# Substitutions in a minibinder against a Fido domain-containing protein

The target is a Fido domain-containing protein from Gammaproteobacteria.

Target sequence: MTIHFISAEEIVRFHDRLLQVTPGITGMPDPGRAEALMYRVLNKYEYEGVNDIWLLAAMHLLAIARGHIFNDGNKRTALFITLLFLKRNGIDVAANPAFVEMTVNAAAGRLTLEEIAAQLRA

Starting binder: MKKLVKFYAQYFKMHIALTGKEYSKEELKELRKPFVSFLFEFFPSPETKKITLEELIELVDKEMEKQ

Backbone model:
């Protein structure tokens, strides 16, 4: 089974569009950071044998929410990219108000990958 | 089509909550239109092929007023 990942380029384009529809401070402090963070997710899959789609989704959320890729919109980008990753892999996730708090807590470093995965799965 | 409209309305709510800001009813209506366009672009489905963006914006507006 092939897992379809989100590229760094897609994350940047997604974020740029998101800021066009909701005002925020544009720009990336470190353009290479998106690539580095997405390579980390891919390495978990390729070399550490992480094949659980929910853990991989949680890795996207955590990497983007805590990775400081953008000046603004990291939490919104993190959540919606994670939902897009799941949809790309055949999983339509219904809206859940708990995802707002989950994303805030993930960005603050208060949740593990397993806790995030469990909340996405619920 | 009702499921698509609810999907868009609920995703808008999550989006607004994550801004951390409070908006007036009038401001929310203005923000919703471009956000629906954003979702239409990034989250296509068989149902989005059956409706125009303008029609979907109107349906989402009505759904949000119920809530």
């Amino acid at each position: 089974m092939t897992i379809h990942f989100i590229s760094a380029e897609e994350i940047v384009r997604f974020h740029d569009r998101l800021l066009q529809v909701t005002p925020g401070i544009t720009g990336m402090p470190d353009p290479g950071r998106a690539e580095a963070l997405m390579y980390r997710v891919l390495n978990k899959y390729e070399y550490e044998g992480v094949n659980d789609i929910w853990l991989l989704a949680a890795m996207h959320l955590l990497a983007i929410a805590r990775g400081h890729i953008f000046n603004d919109g990291n939490k919104r980008t993190a959540l919606f990219i994670t939902l897009l990753f799941l949809k790309r892999n055949g999983i339509d996730v219904a809206a859940n108000p708990a995802f707002v708090e989950m994303t805030v807590n993930a960005a603050a470093g208060r949740l593990t990958l397993e806790e995030i995965a469990a909340q996405l799965r619920a | 089509m009702k499921k698509l409209v609810k999907f868009y309305a609920q995703y808008f709510k999550m989006h607004i909550a994550l801004t951390g800001k409070e908006y007036s009813k009038e401001e929310l209506k203005e923000l919703r239109k471009p956000f629906v366009s954003f979702l239409f672009e990034f989250f296509p489905s068989p149902e989005t092929k059956k409706i125009t963006l303008e029609e979907l914006i109107e349906l989402v507006d009505k759904e949000m007023e119920k809530q």

Every structure and outcome here reflects a computed view of the interface rather than a laboratory measurement.

## M14T+H15V+F38E

In the binder's first helix, Met14 rests against target Phe80, Ala95, Phe99 and Val100, while His15 touches target Leu18 and Phe80 and hydrogen-bonds to Thr22. Phe38, in its second helix, covers target Phe14, Arg17 and Leu18.

Replacing all three is predicted to destabilize the complex, so the starting binder remains the parent, the design on which variants are built. No reliable pose emerges, but shorter side chains and a new charge probably suit these largely nonpolar patches poorly.

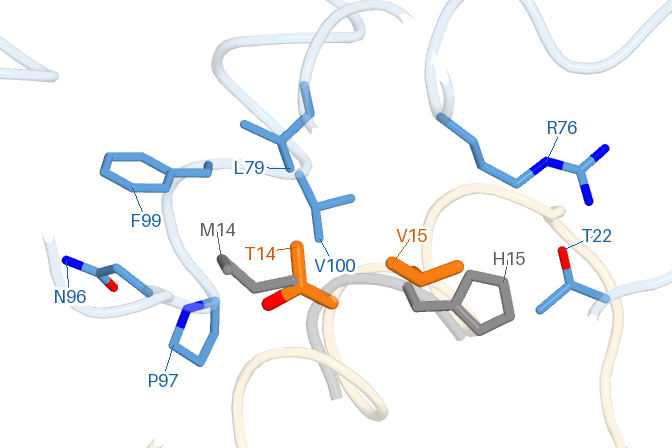
M14T and H15V near target Thr22, Arg76, Phe99 and Val100, with old side chains gray, new ones orange and target residues blue. Here and below, any dashes link polar atoms that lie close in one sampled model; the text follows the consensus of the predictions, so the two can differ.

## Y11L+T19W+F42D

Binder Tyr11 lies on target Phe80, Leu83 and Ala95 and hydrogen-bonds to the Val93 backbone. Binder Thr19 meets target Arg76, and binder Phe42 meets target Phe14 and Arg17.

The predicted complex is less stable, and the parent stays. The binder's placement is uncertain, though losing two aromatic rings from the interface is a plausible cost.

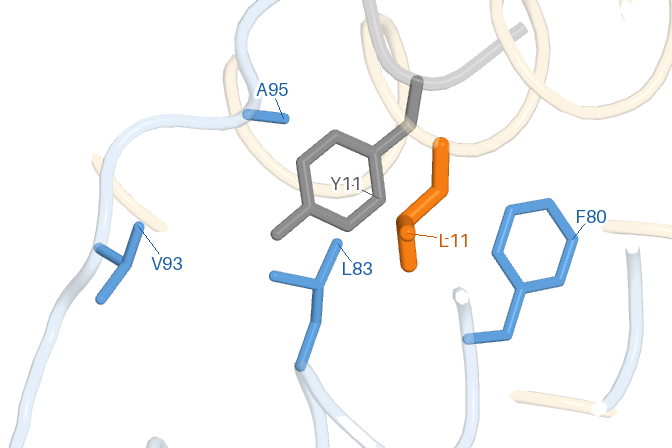
Y11L beside target Phe80, Leu83, Val93 and Ala95.

## L18R+E41R

Leu18 of the binder's first helix nestles among target Lys75, Arg76, Leu79, Val100 and Thr103. Glu41 of its second helix forms a salt bridge with target Arg17.

This pair is predicted to destabilize the complex severely and is dropped. There is no dependable pose to inspect, but both arginines would bring positive charge toward positive target residues.

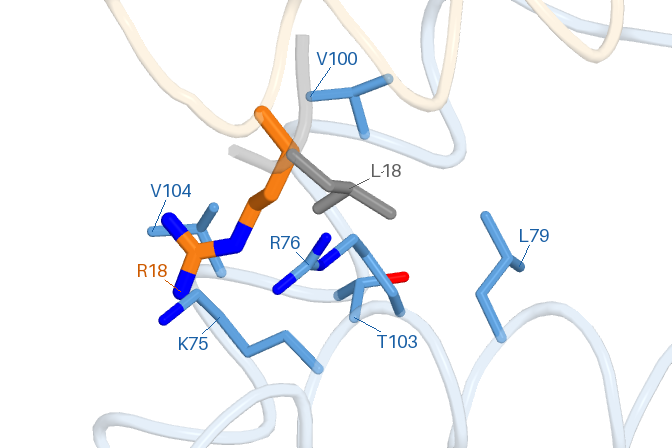
L18R laid onto the parent's pose, near target Lys75, Arg76, Leu79 and Val100.

## S37R+F38V

On the binder's second helix, Ser37 has no steady partner, whereas Phe38 contacts target Phe14, Arg17 and Leu18.

Predicted stability is essentially unchanged, and the parent is retained. Arg37 only grazes target Arg17, while Val38 keeps target Phe14 and Arg17 but loses Leu18. Position 38 apparently can do without a ring, although a new salt bridge from binder Glu41 to target Arg13 may offset some loss.

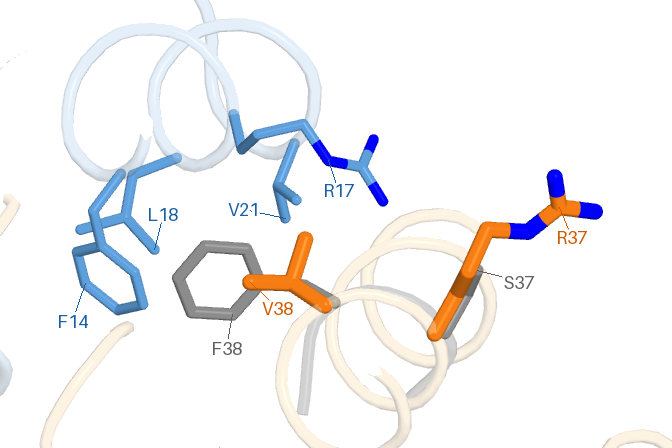
F38V and S37R with target Phe14, Arg17, Leu18 and Val21.

## L31R+F38L+F42Y

All three sites lie on the binder's second helix. Leu31 skims target Val21 and Pro23, while Phe38 and Phe42 share target Phe14 and Arg17, with Phe38 also reaching target Leu18.

Together the substitutions are predicted to stabilize the complex greatly, and this variant becomes the parent. Arg31 lies against target Val21 and Thr22, Leu38 preserves its predecessor's contacts, and Tyr42 spans target Phe14 and Leu84. A better fit along the helix is likely, but no single change can be credited.

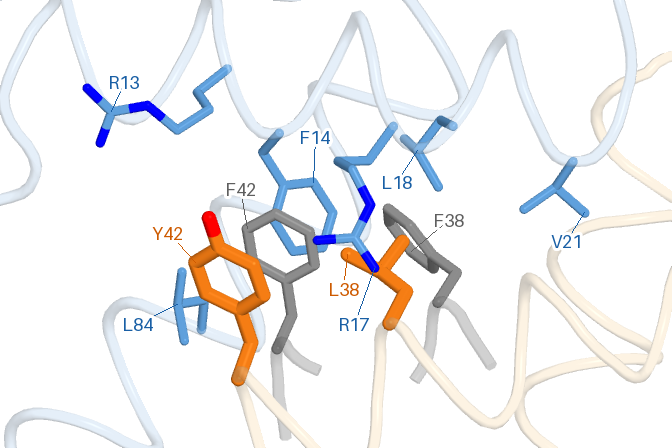
F38L and F42Y among target Phe14, Arg17, Leu18 and Leu84.

## L18M+R31Q+F43L

Binder Leu18 fills the site around target Leu79 and Val100, and binder Arg31 touches target Val21 and Thr22. Phe43, in the loop after the binder's second helix, contacts target Phe14, Leu83, Leu84 and Lys87.

A large destabilization is predicted, so the parent stands. Gln31 hydrogen-bonds to target Thr22, but Met18 retains only target Lys75 and Arg76, and Leu43 only target Leu84. These losses suggest that shape matters even when a side chain stays hydrophobic.

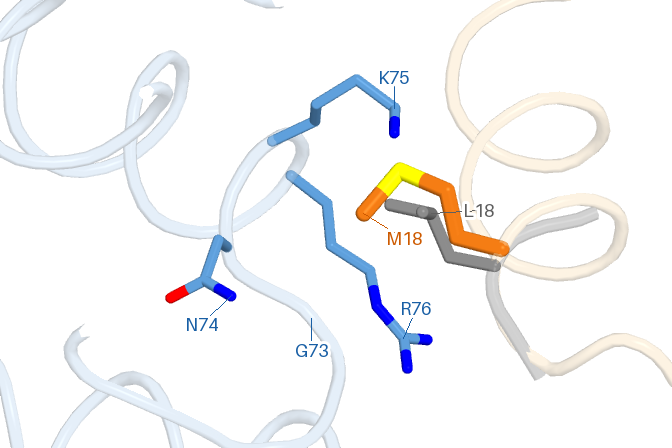
L18M near target Lys75 and Arg76, with the parent laid onto the variant's pose.

## L18A+Y23F

Binder Leu18 reaches from target Lys75 and Arg76 across to Leu79, Val100 and Thr103. Tyr23, in the loop after the binder's first helix, leans on target Thr22.

The variant is predicted to destabilize the complex sharply and is set aside. Ala18 hardly reaches the target, and Phe23 makes no lasting contact. The binder shifts, taking its Tyr11 off target Phe80 and Leu83, which suggests that the leucine helps anchor the first helix.

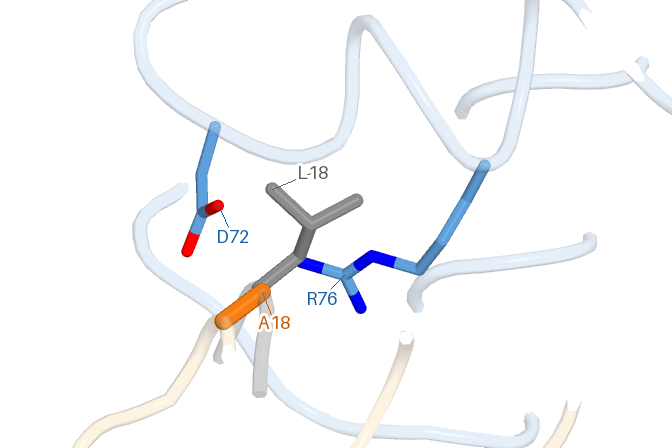
L18A near target Asp72 and Arg76, with the parent laid onto the variant's pose.

## Y23F+F35R+E41D

Binder Tyr23 touches target Thr22. On the binder's second helix, Phe35 bridges target Val21 and Phe80, and Glu41 pairs with target Arg17.

The modelled complex loses stability, leaving the parent in place. Phe23 contacts target Thr22 and Pro23, and Asp41 keeps the salt bridge, but Arg35 loses target Phe80. That lost aromatic packing may contribute, as may the loss of binder Tyr11's hydrogen bond.

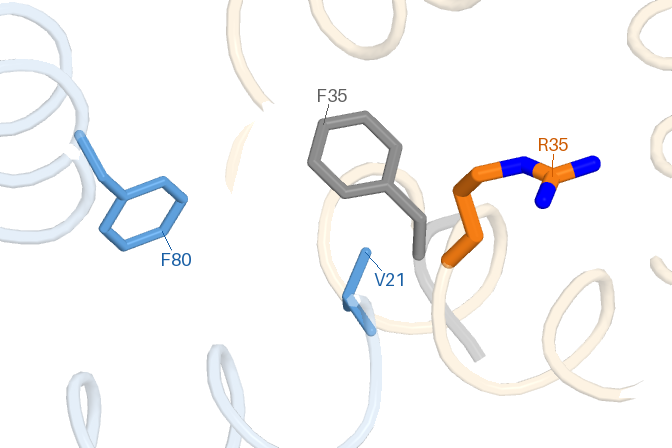
F35R beside target Val21 and Phe80.

## H15D+F35L+Y42L

Binder His15 contacts target Leu18, Val21, Arg76 and Phe80 and hydrogen-bonds to Thr22. Binder Phe35 sits on target Val21 and Phe80, and binder Tyr42 on target Phe14 and Leu84.

These changes are predicted to destabilize the complex and are not kept. Asp15 forms a salt bridge with target Arg76 but gives up its other partners. Leu35 scarcely meets the target, while Leu42 stays engaged. The new charge pair seemingly cannot repay the packing lost at positions 15 and 35.

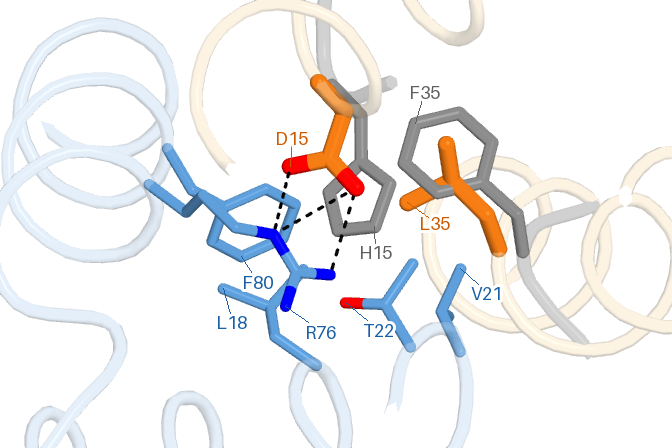
H15D and F35L with target Leu18, Val21, Thr22, Arg76 and Phe80.

## H15W+F35W+P44W

Binder His15 and Phe35 both touch target Val21 and Phe80. In the binder's loop, Pro44 makes a backbone hydrogen bond with target Lys87.

With three tryptophans, predicted stability falls, and the parent is unchanged. Trp15 adds target Phe14, and the other two preserve the earlier contacts, although binder Gln10 loses target Ala95 and binder Arg31 loses target Thr22. The contacts offer no clear explanation.

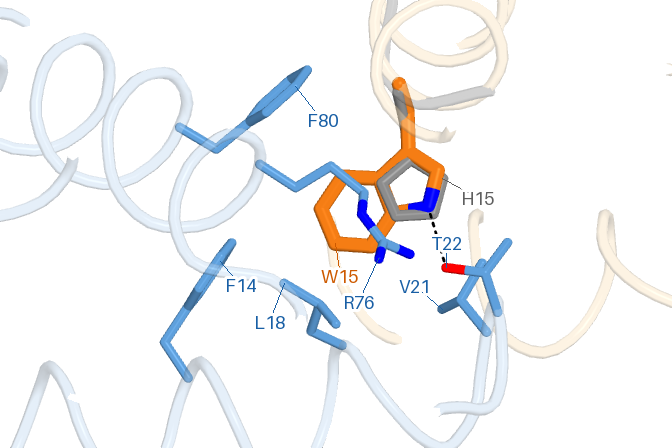
H15W among target Phe14, Leu18, Val21, Thr22, Arg76 and Phe80.

## F7K+Q10G+P34R

In the binder's first helix, Phe7 brushes target Val93 and Gln10 rests on target Ala95. Pro34, in its second helix, contacts target Val21.

This combination is predicted to stabilize the complex and becomes the parent. Lys7 forms a salt bridge with target Asp92, while Gly10 and Arg34 make only glancing contacts. The bridge may outweigh both the nearby positive charge of target Lys87 and the loss of binder His15's hydrogen bond, though its effect is not isolated.

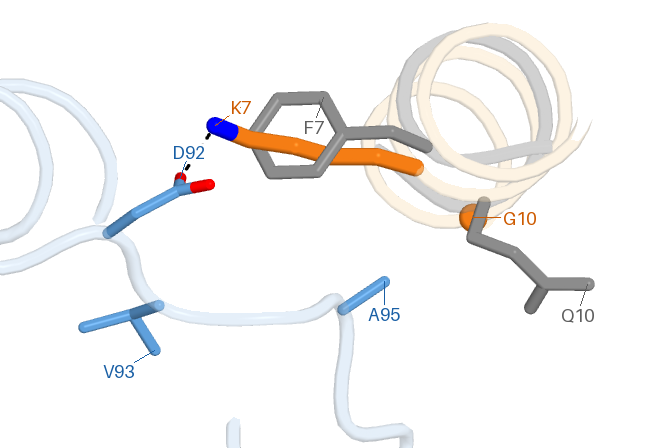
F7K and Q10G near target Asp92, Val93 and Ala95.

## Y11H+A17R+E41D

Binder Tyr11 covers target Phe80, Leu83 and Ala95 and bonds to the Val93 backbone. Binder Ala17 touches target Val100, and binder Glu41 pairs with target Arg17.

Destabilization is predicted, and the variant is discarded. Arg17 and Asp41 of the binder keep the same partners, but His11 loses target Leu83 and the hydrogen bond. Histidine is probably too short to do both of tyrosine's jobs.

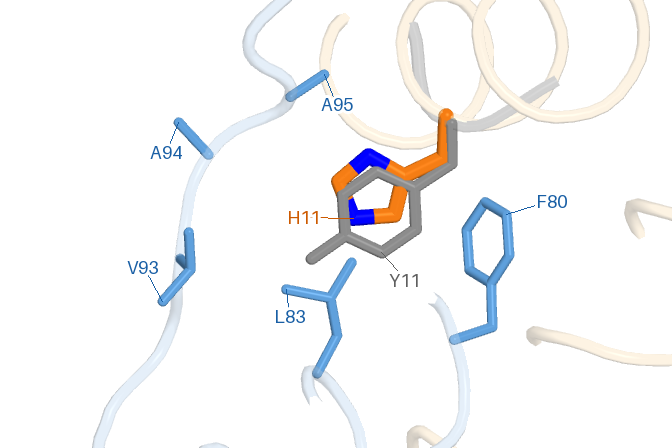
Y11H beside target Phe80, Leu83, Val93 and Ala95.

## M14L+L38D+E41Q

Binder Met14 is surrounded by target Leu79, Phe80, Ala95, Asn96, Phe99 and Val100. Binder Leu38 lies on target Phe14, Arg17 and Leu18, beside binder Glu41's salt bridge.

The complex is predicted to be less stable, so the parent carries on. Leu14 loses target Phe80, Asn96 and Val100 while gaining Pro97. Asp38 takes over the bridge to target Arg17, to which Gln41 now hydrogen-bonds, but abandons its nonpolar partners. Reduced hydrophobic packing is a likely cause.

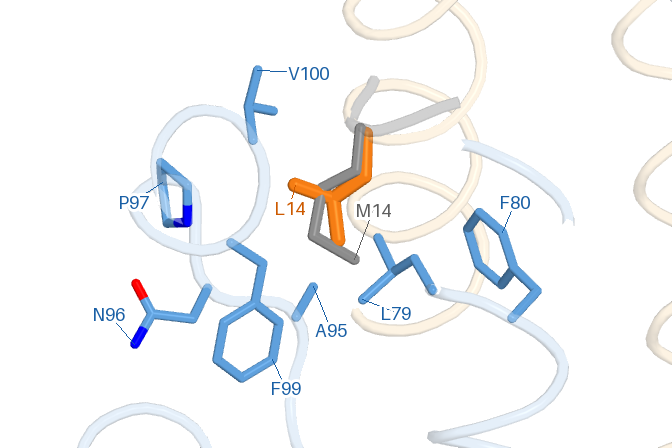
M14L among target Leu79, Phe80, Ala95, Pro97, Phe99 and Val100.

## R31Y+R34M+S37Y

In this parent's second helix, Arg31 has no persistent contact, and Arg34 and Ser37 only skim target Gln20 and Arg17, respectively.

The substitutions are predicted to leave stability about where it is and are not adopted. Tyr31 meets target Thr22 and Pro23, Met34 meets target Val21, and Tyr37 remains marginal. Why the added packing brings no benefit is unclear.

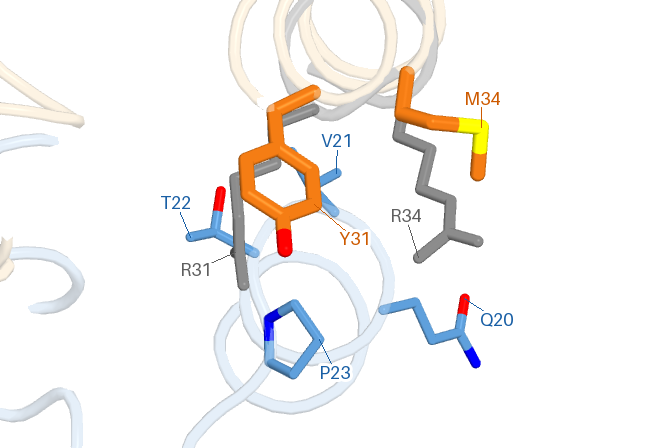
R31Y and R34M along target Gln20, Val21, Thr22 and Pro23.

## G10N+F35W+F43I

Binder Gly10 grazes target Ala95, and binder Phe35 contacts target Leu18 and Phe80. Binder Phe43 sits among target Phe14, Leu83, Leu84 and Lys87.

Predicted stability drops steeply, and the parent is kept. Asn10 stays peripheral and Trp35 adds target Val21, but Ile43 holds only target Lys87. As with leucine earlier, a smaller aliphatic side chain seems unable to cover the phenylalanine's patch, though neither substitution is tested alone.

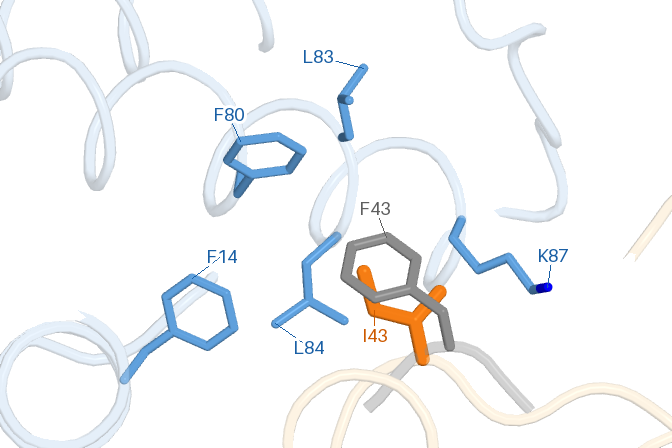
F43I with target Phe14, Phe80, Leu83, Leu84 and Lys87.

## Y42I+P44Y

Binder Tyr42 lies against target Phe14 and Leu84, and binder Pro44 has its backbone hydrogen bond with target Lys87.

The pair is predicted to destabilize the complex and goes no further. Ile42 keeps both partners, whereas Tyr44 loses the bond and only brushes the lysine. Either a changed loop shape or the smaller surface at position 42 could be responsible.

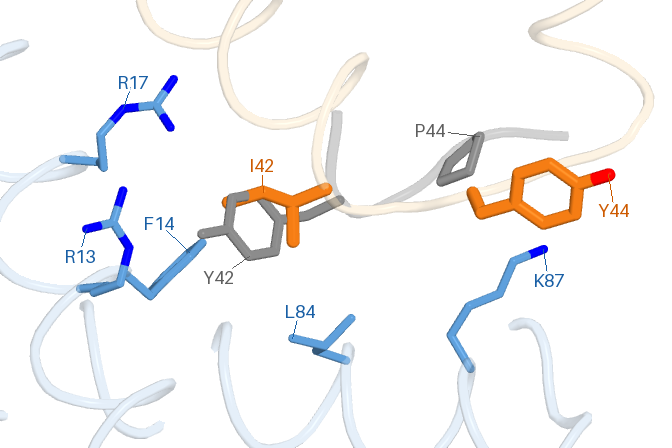
Y42I and P44Y near target Phe14, Leu84 and Lys87.

## R31Q+S37W

Binder Arg31 lacks a steady partner, and binder Ser37 lies just within reach of target Arg17.

This variant is predicted to stabilize the complex and replaces the parent. Gln31 settles against target Val21 and hydrogen-bonds to Thr22, and binder His15 regains its bond to that threonine. Trp37 makes only faint contact with target Arg17. The polar network is a plausible reason, but the tryptophan may contribute, and R31Q also appears in the strongly disfavored variant with L18M+F43L.

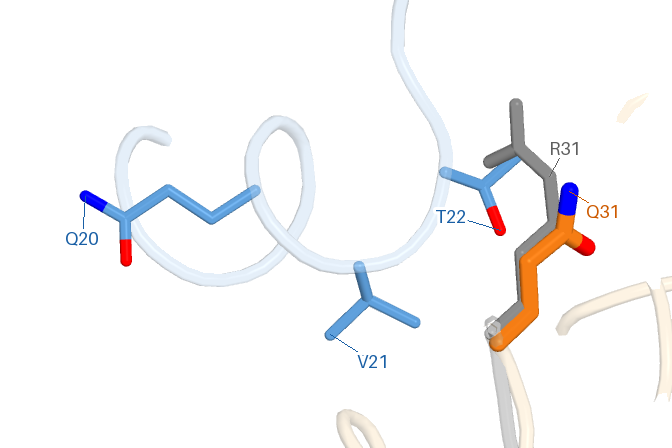
R31Q beside target Gln20, Val21 and Thr22.

## F7K+Q10G+L31Q+P34R+S37W+F38L+F42Y

The best design overall carries these substitutions. Its interface is modelled with confidence, and its complex is predicted to be far more stable than the starting one.

Final binder: MKKLVKKYAGYFKMHIALTGKEYSKEELKEQRKRFVWLLFEYFPSPETKKITLEELIELVDKEMEKQ

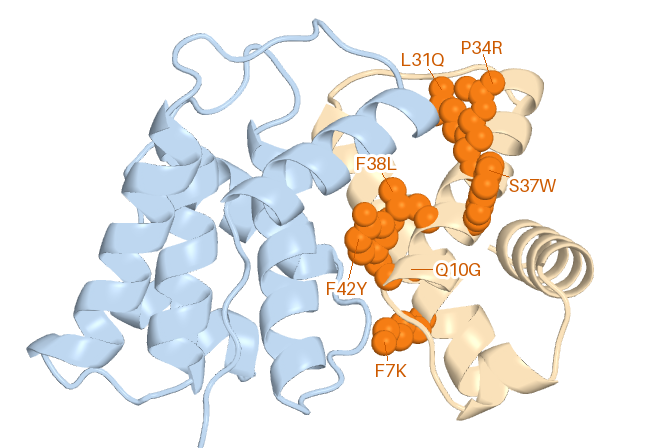
The whole final complex, with the target pale blue, the binder pale orange and side chains that differ from the start as orange spheres.

## What this target wants from a binder

The predictions favor a closely fitted hydrophobic core. On the binder's first helix, Tyr11, Met14 and Leu18 cover the surface around target Leu79, Phe80, Ala95 and Val100, with the tyrosine also bonding to the target backbone. Binder Phe35, Leu38, Tyr42 and Phe43 extend this cover over target Phe14, Leu18 and Leu84. Every variant that replaces binder Leu18 or Phe43 is predicted to be much less stable, although each includes other changes. Position 38 accepts several nonpolar shapes.

Around that core, the predictions favor complementary polar groups: binder Lys7 for target Asp92, binder Glu41 for target Arg17, binder His15 and Gln31 for target Thr22, and a backbone hydrogen bond between binder Pro44 and target Lys87. Binder positions 31, 34 and 37 tolerate varied chemistry.

The predictions disfavor charges at core positions, smaller side chains at binder positions 11 and 43, and salt bridges gained at the expense of nonpolar packing. Extra bulk brings no dependable predicted gain, so the favored approach is to preserve the core's fit and adjust the residues around it.